Researcher: The target is an HTH arsR-type domain-containing protein: MKADTGLDARLGRAFQALADPVRRAMIGRLSRGPATVNELAEPFAISTQAVSRHIQVLHQAGLVTRSREAQRRPVHLAPAALEELTRWIERHRLIHEQRSRSLDTVAGAKGGGRPQETPGSE

The starting design is a 63-residue minibinder: SAKERRRRLLEIALAVLKTRRDVFQELAEKNPERAEGYREFRDRAISLIDFVKRLLEEVDAED

In silico complex, binder last:
């Protein structure tokens, strides 16, 4: 993954933050609701210090936020970075499907030679 | 390797999509008046999950 633009840099930071399986599991836990550092530490059998380091990485990548109002300061999913990743995946699927459809056209209708697909073949 | 990097990115993509599926499922359960809209987003995430799983099978079948 290259980080040549602002979008590429944000995607790169998010992918780097999620390269760790523990951080991926933490994001999965947070999909069911906010959690404190203690609650996140329990299922992984790691120290709260280690969890705090993981949360800082996720926070710097824009994947989580921390409540300032609650005394326990639970960690919340931040939706923007996940949505950017999802849009990137969806765009990749559209390109992949268009490429596969083009290959089928060449293989199945060879003899015409032609452009043809409309952009709306989602 | 390039194969290993692609595989890792697909595993990350899968985790992201499963998280969004679960978020929209919970939103649908908590918001009956908007449940159909949330279920549509859940179903789109499921469709992308299936796509990423197919890509992982293709990567695993290389060589």
């Amino acid at each position: 993954m290259k980080a040549d633009t602002g979008l590429d840099a944000r995607l790169g930071r998010a992918f780097q933050a999620l390269a760790d399986p523990v951080r991926r599991a933490m994001i999965g836990r947070l999909s069911r609701g906010p959690a404190t550092v203690n609650e996140l530490a329990e299922p992984f059998a790691i120290s709260t210090q280690a969890v705090s380091r993981h949360i800082q990485v996720l926070h710097q990548a824009g994947l989580v936020t921390r409540s300032r109002e609650a005394q326990r300061r639970p960690v919340h999913l931040a939706p923007a970075a996940l949505e950017e990743l999802t849009r990137w995946i969806e765009r990749h699927r559209l390109i992949h499907e268009q490429r596969s459809r083009s290959l089928d056209t060449v293989a199945g209708a060879k003899g015409g030679g032609r452009p043809q697909e409309t952009p709306g073949s989602e | 390797s390039a194969k290993e990097r692609r595989r890792r990115l697909l595993e990350i993509a899968l985790a992201v999509l499963k998280t969004r599926r679960d978020v929209f499922q919970e939103l649908a359960e908590k918001n009956p008046e908007r449940a159909e809209g949330y279920r549509e987003f859940r179903d789109r995430a499921i469709s992308l999950i299936d796509f990423v799983k197919r890509l992982l099978e293709e990567v695993d079948a290389e060589d």

How does it sit?

Modeller: All structures and outcomes here come from computation, not experiment. On the binder's first helix, Leu9 and Ile12 meet target Phe15, Val16 and Leu17 cover target Leu82, Leu85, Thr86 and Ile89, and Arg20 hydrogen-bonds to that threonine. On its second helix, Arg44 forms a salt bridge with target Glu90, while Leu48 and Phe51 lie against target Arg93.

Researcher: Is the L17S/E26T mutant a poorer binder than the starting design?

Modeller: No, it is predicted to bind far better, and becomes the parent sequence. Leu17 rests on target Thr86 and Ile89, whereas Ser17 only grazes Ile89. Thr26 settles against target Ser31 and Arg32, which Glu26 hardly reaches. The binder also shifts, bringing its Ala13 onto target Phe15 and its Val16 onto target Leu18. Less bulk at position 17 may permit this reseating, but neither swap can be credited alone.

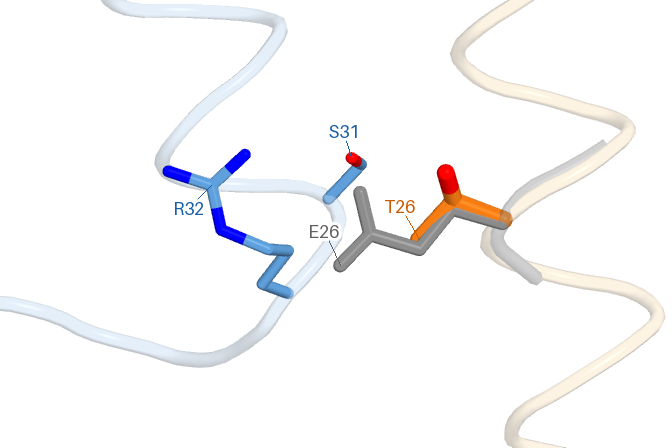
E26T beside target Ser31 and Arg32, with the old binder overlaid on the new pose, the old side chain gray, the new orange and target residues blue. Here and below, any dashes link polar atoms that lie close in one sampled model; the text goes by what most predictions agree on, which may be fewer bonds.

Researcher: My colleague thinks I12L/T26S binds more poorly than the parent sequence. Is that true?

Modeller: Yes, the prediction agrees. Leu12 keeps isoleucine's contacts with target Phe15 and Ala19. Ser26 gains hydrogen bonds to target Ser31 but leaves Arg32, and binder Arg20 loses its hold on target Leu82. The lost packing may outweigh the new bonds.

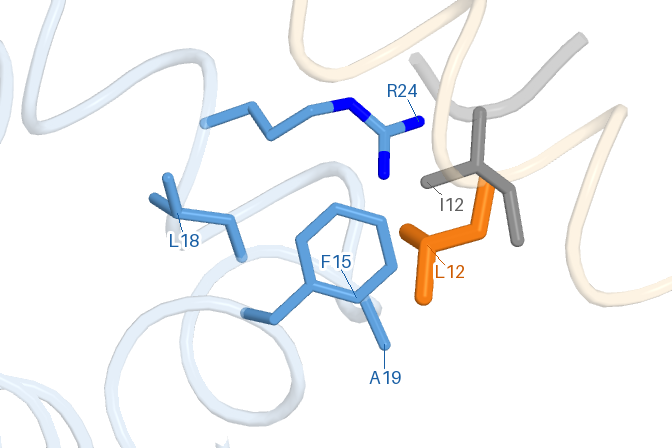
I12L beside target Phe15, Leu18 and Ala19.

Researcher: Tell me plainly whether R20L/V23A helps or harms binding.

Modeller: It helps predicted binding, and this mutant becomes the parent sequence. Leu20 gives up arginine's hydrogen bonds and its salt bridge to target Glu83, but stays against Leu82 and Thr86. Ala23 only brushes target Ile27, Ser31 and Leu82, where valine makes fuller contact. Binder Tyr38 and Phe41 now reach target Pro79 and Thr86, respectively. This largely nonpolar patch plausibly suits leucine better than a charged side chain.

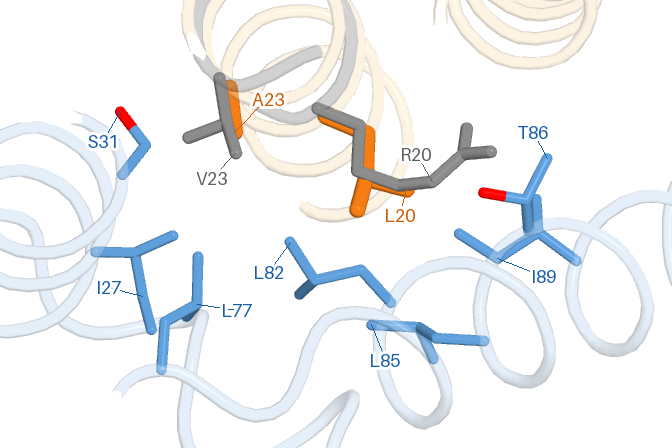
R20L/V23A among target Ile27, Ser31, Leu82 and Thr86.

Researcher: Is L20A/L27Q a poorer binder than this parent sequence?

Modeller: Yes, it is modelled as poorer. Ala20 loses target Leu82 and scarcely reaches Thr86. Gln27 keeps target Leu77 and hydrogen-bonds to the backbone of Ser31, but loses leucine's contact with Pro79. Both swaps remove nonpolar surface, a likely cost.

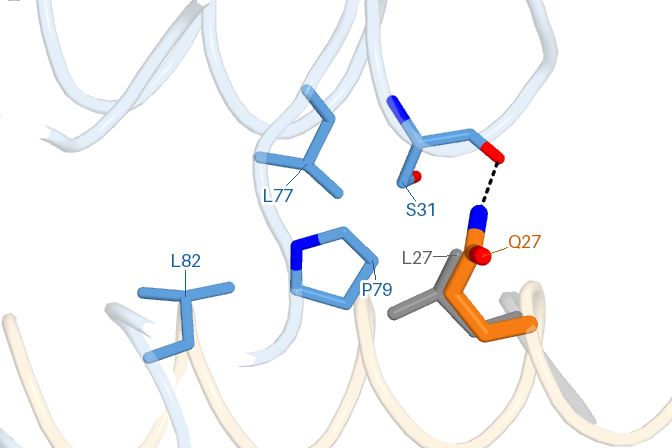
L27Q near target Ser31, Leu77 and Pro79.

Researcher: My colleague expects R6Q/K30E to weaken binding. Your opinion?

Modeller: No, predicted binding is comparable. Gln6 drops arginine's faint contacts with target His96 and Gln98. Glu30 lies against target Arg32 as lysine does, with no evident benefit from reversing the charge.

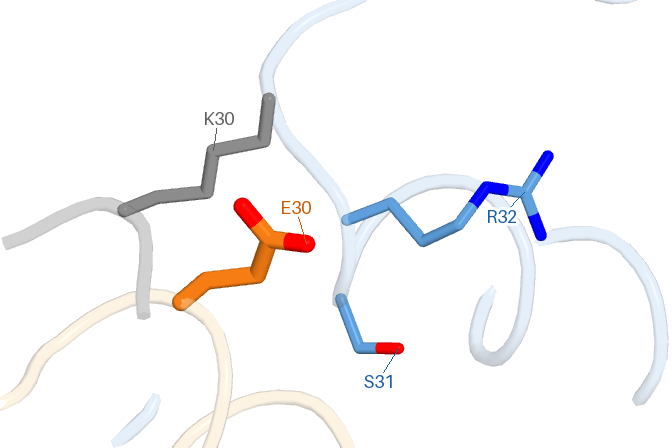
K30E beside target Ser31 and Arg32.

Researcher: Does R5P/A23V help or harm?

Modeller: Neither, really, by prediction. Binder position 5 has no lasting target contact either way. Restoring Val23 recovers packing with target Ile27 and Ser31, while binder Thr19 loses that isoleucine. This suggests Leu20 matters more than Ala23 in the earlier gain, though neither is tested alone.

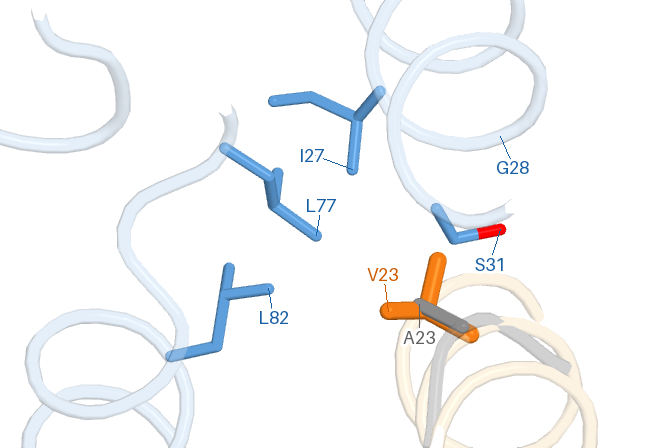
A23V near target Ile27, Ser31 and Leu82.

Researcher: Is the L48I/L55K mutant a poorer binder?

Modeller: No, it is computed to be equivalent. Ile48 covers target Ile89 and Glu90 just as leucine does. Lys55 reaches target Glu97, where Leu55 has no steady partner, without apparent benefit.

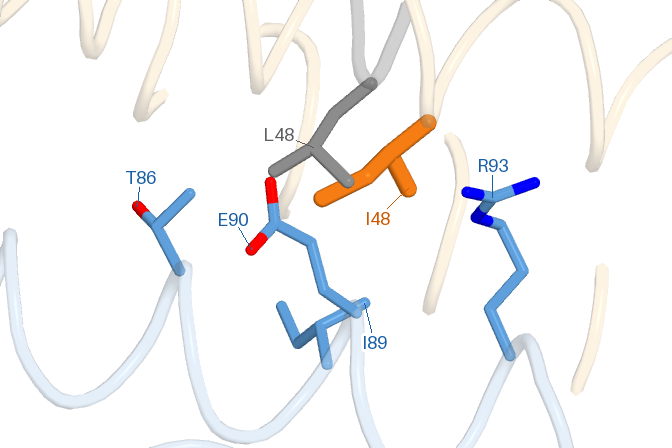
L48I beside target Ile89 and Glu90.

Researcher: Does K30Q/F51Y bind more weakly, as my colleague suspects?

Modeller: No, modelled binding is similar. Gln30 loosens lysine's contact with target Arg32, and Tyr51 loses phenylalanine's contact with target Arg93. Neither contact seems essential.

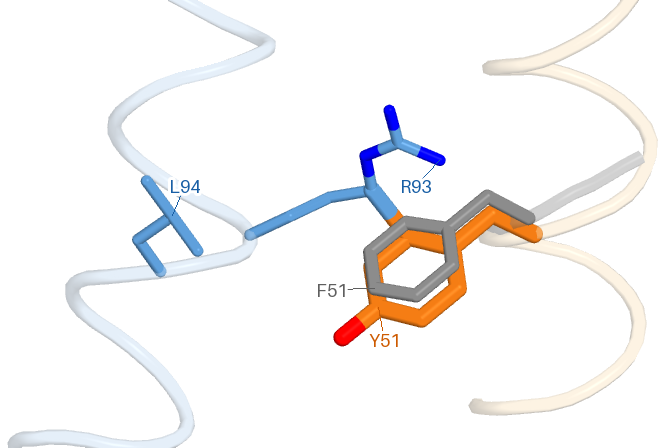
F51Y near target Arg93 and Leu94.

Researcher: Plainly, is L48M/E58I a help or a harm?

Modeller: Neither, in the predictions. Met48 keeps target Ile89 and Glu90 and adds Thr86, which binder Leu20 loses. Binder Ser47 gains a hydrogen bond to target Arg93, while position 58 stays out of contact. The gains and loss may cancel.

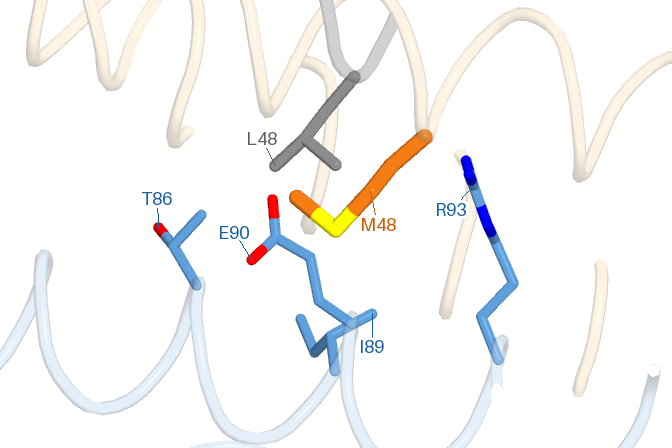
L48M among target Thr86, Ile89, Glu90 and Arg93.

Researcher: Is A2P/A13V poorer than the parent sequence?

Modeller: No, expected binding is equivalent. Neither alanine nor proline at binder position 2 engages the target. Val13 meets target Phe15 as alanine does, so its extra bulk finds no new partner.

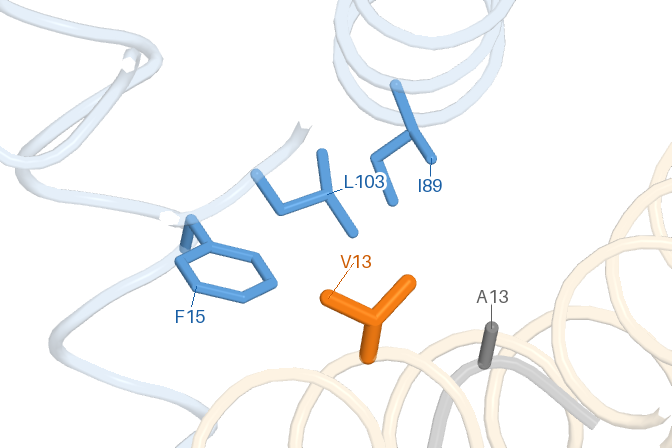
A13V near target Phe15 and Ile89.

Researcher: My colleague thinks R6E/R44P binds less well. Do you agree?

Modeller: Yes, predicted binding is weaker. Glu6 loses only glancing contacts with target His96 and Gln98. Pro44 removes arginine's like-charge approach to target Arg87, but also its salt bridge to Glu90, and binder Leu48 slips off that glutamate. Proline can also distort a helix, making position 44 the likelier cause.

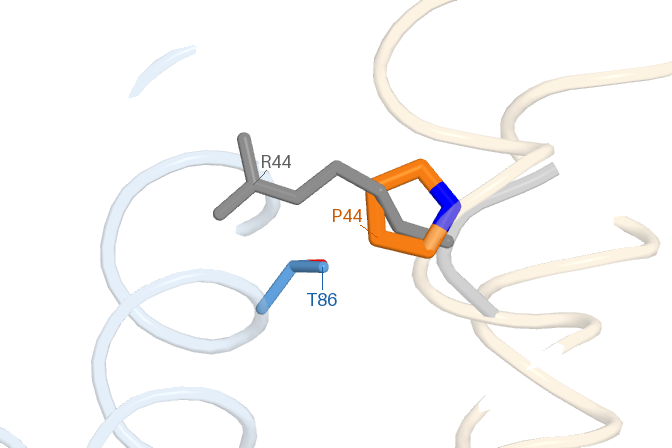
R44P beside target Thr86, with the old binder overlaid on the new pose.

Researcher: Tell me whether A15Y/K30D helps or harms.

Modeller: Neither, as modelled. Tyr15 leans on target Arg24 as alanine does. Asp30 turns lysine's contact with target Arg32 into a salt bridge, which may earn little because water competes for both charges.

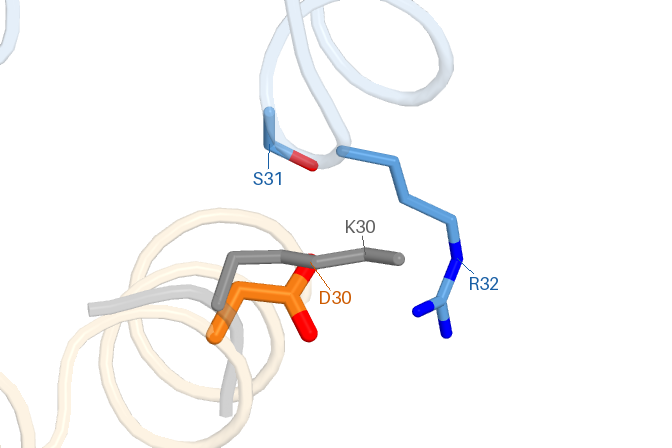
K30D beside target Ser31 and Arg32.

Researcher: Is the I12T/F41W mutant a weaker binder?

Modeller: No, it is predicted to match the parent sequence. Thr12 retains isoleucine's partners, target Phe15 and Ala19. Trp41 spans target Glu83, Thr86 and Arg87 like phenylalanine, so the larger ring reaches nothing new.

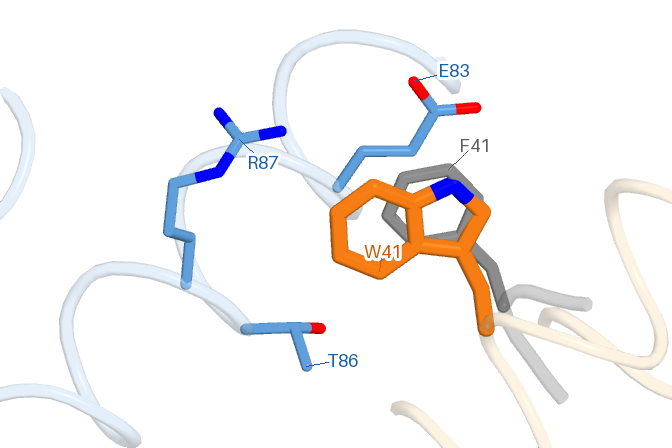
F41W beside target Glu83, Thr86 and Arg87.

Researcher: Is my colleague justified in expecting weaker binding from R6N/A15W?

Modeller: No, computed binding is comparable. Asn6 gives up arginine's light touch on target His96 and Gln98. Trp15, like alanine and tyrosine, rests on target Arg24, so size seems unimportant there.

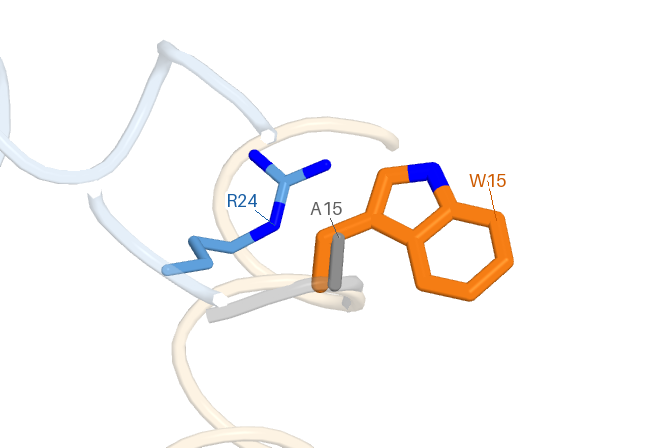
A15W beside target Arg24, with the old binder overlaid on the new pose.

Researcher: Does I12V/L20I help binding or harm it?

Modeller: Neither, the predictions say. Val12 keeps target Phe15 and Ala19. Ile20 trades target Leu82 and Thr86 for Leu85, staying on the same nonpolar patch, which may explain the tolerance.

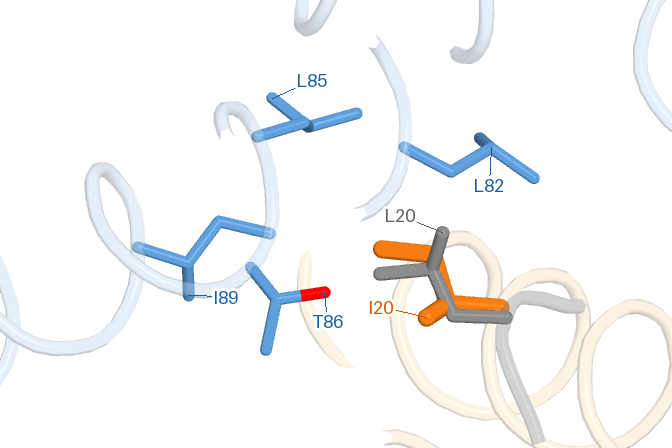
L20I among target Leu82, Leu85 and Thr86.

Researcher: Is I12T/F41M a poorer binder?

Modeller: No, an equivalent one in the model. Thr12 again holds target Phe15 and Ala19. Met41 keeps target Glu83 and Thr86 but leaves Arg87, while binder Leu9 and Phe51 pick up target Leu94 and His96, respectively. A ring at position 41 appears optional.

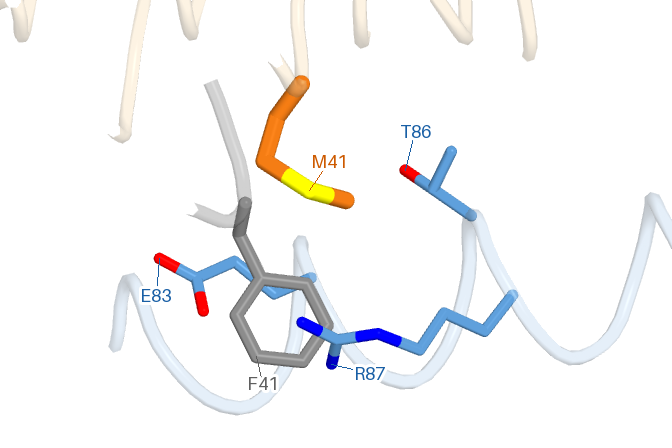
F41M near target Glu83, Thr86 and Arg87.

Researcher: My colleague believes L20F/Y38L weakens binding. Is that so?

Modeller: No, predicted binding is about the same. Phe20 keeps target Leu82 and exchanges Thr86 for Leu18 and Leu85. Leu38 loses tyrosine's contact with target Pro79, and binder Val16 leaves target Phe15. Broader packing at position 20 may offset those losses.

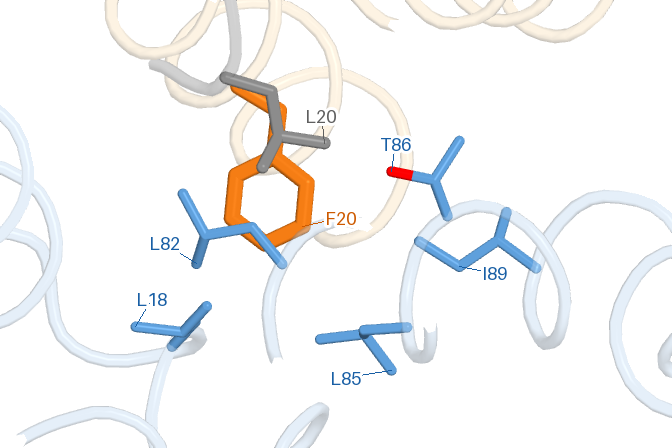
L20F among target Leu18, Leu82 and Leu85.

Researcher: Plainly, does L9W/T26S help or harm?

Modeller: Neither, by computation. Trp9 keeps leucine's contact with target Phe15 and adds His92, while Ser26 keeps target Ser31 but loses Arg32. That casts suspicion on Leu12 in the I12L/T26S mutant, unless tryptophan compensates here.

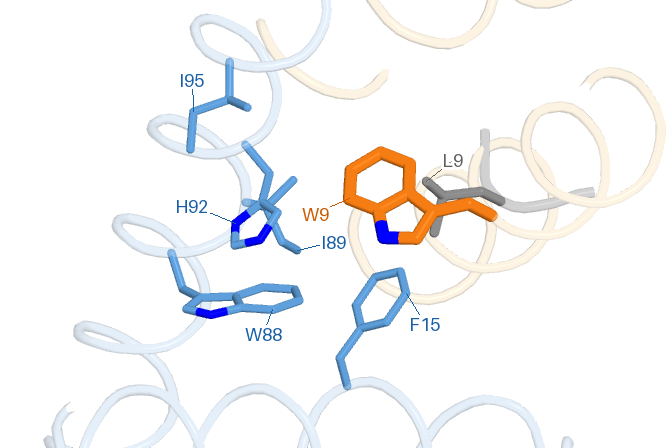
L9W near target Phe15 and His92.

Researcher: Which design comes out best overall?

Modeller: The one carrying L17S/R20L/V23A/E26T, predicted to bind far better than the start, with a confidently modelled interface: SAKERRRRLLEIALAVSKTLRDAFQTLAEKNPERAEGYREFRDRAISLIDFVKRLLEEVDAED

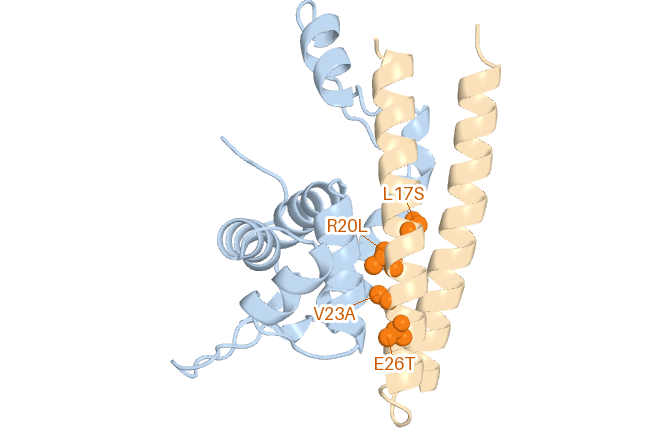
The final complex, with the target pale blue, the binder pale orange and side chains that differ from the start as orange spheres.

Researcher: What does this target want from a binder?

Modeller: The predictions favor nonpolar packing along the binder's first helix, though paired swaps make each preference an inference. Binder positions 9, 12, 13 and 16 surround target Phe15. Position 12 accepts the beta-branched isoleucine, valine and threonine; leucine may fit less well, although its contacts do not show why. Position 20 suits a substantial hydrophobic residue, whether leucine, isoleucine or phenylalanine, near target Leu82 and Leu85. Small Ser17 and Thr26 are favored together, with Leu27 against target Leu77 and Pro79.

On the second helix, the predictions favor keeping Arg44 opposite target Glu90, flanked by hydrophobic residues at binder positions 41 and 48. They argue against proline at 44, and against shrinking position 20 while making 27 polar. Extra bulk at 15 or a negative charge at 30 brings no evident gain in predicted binding.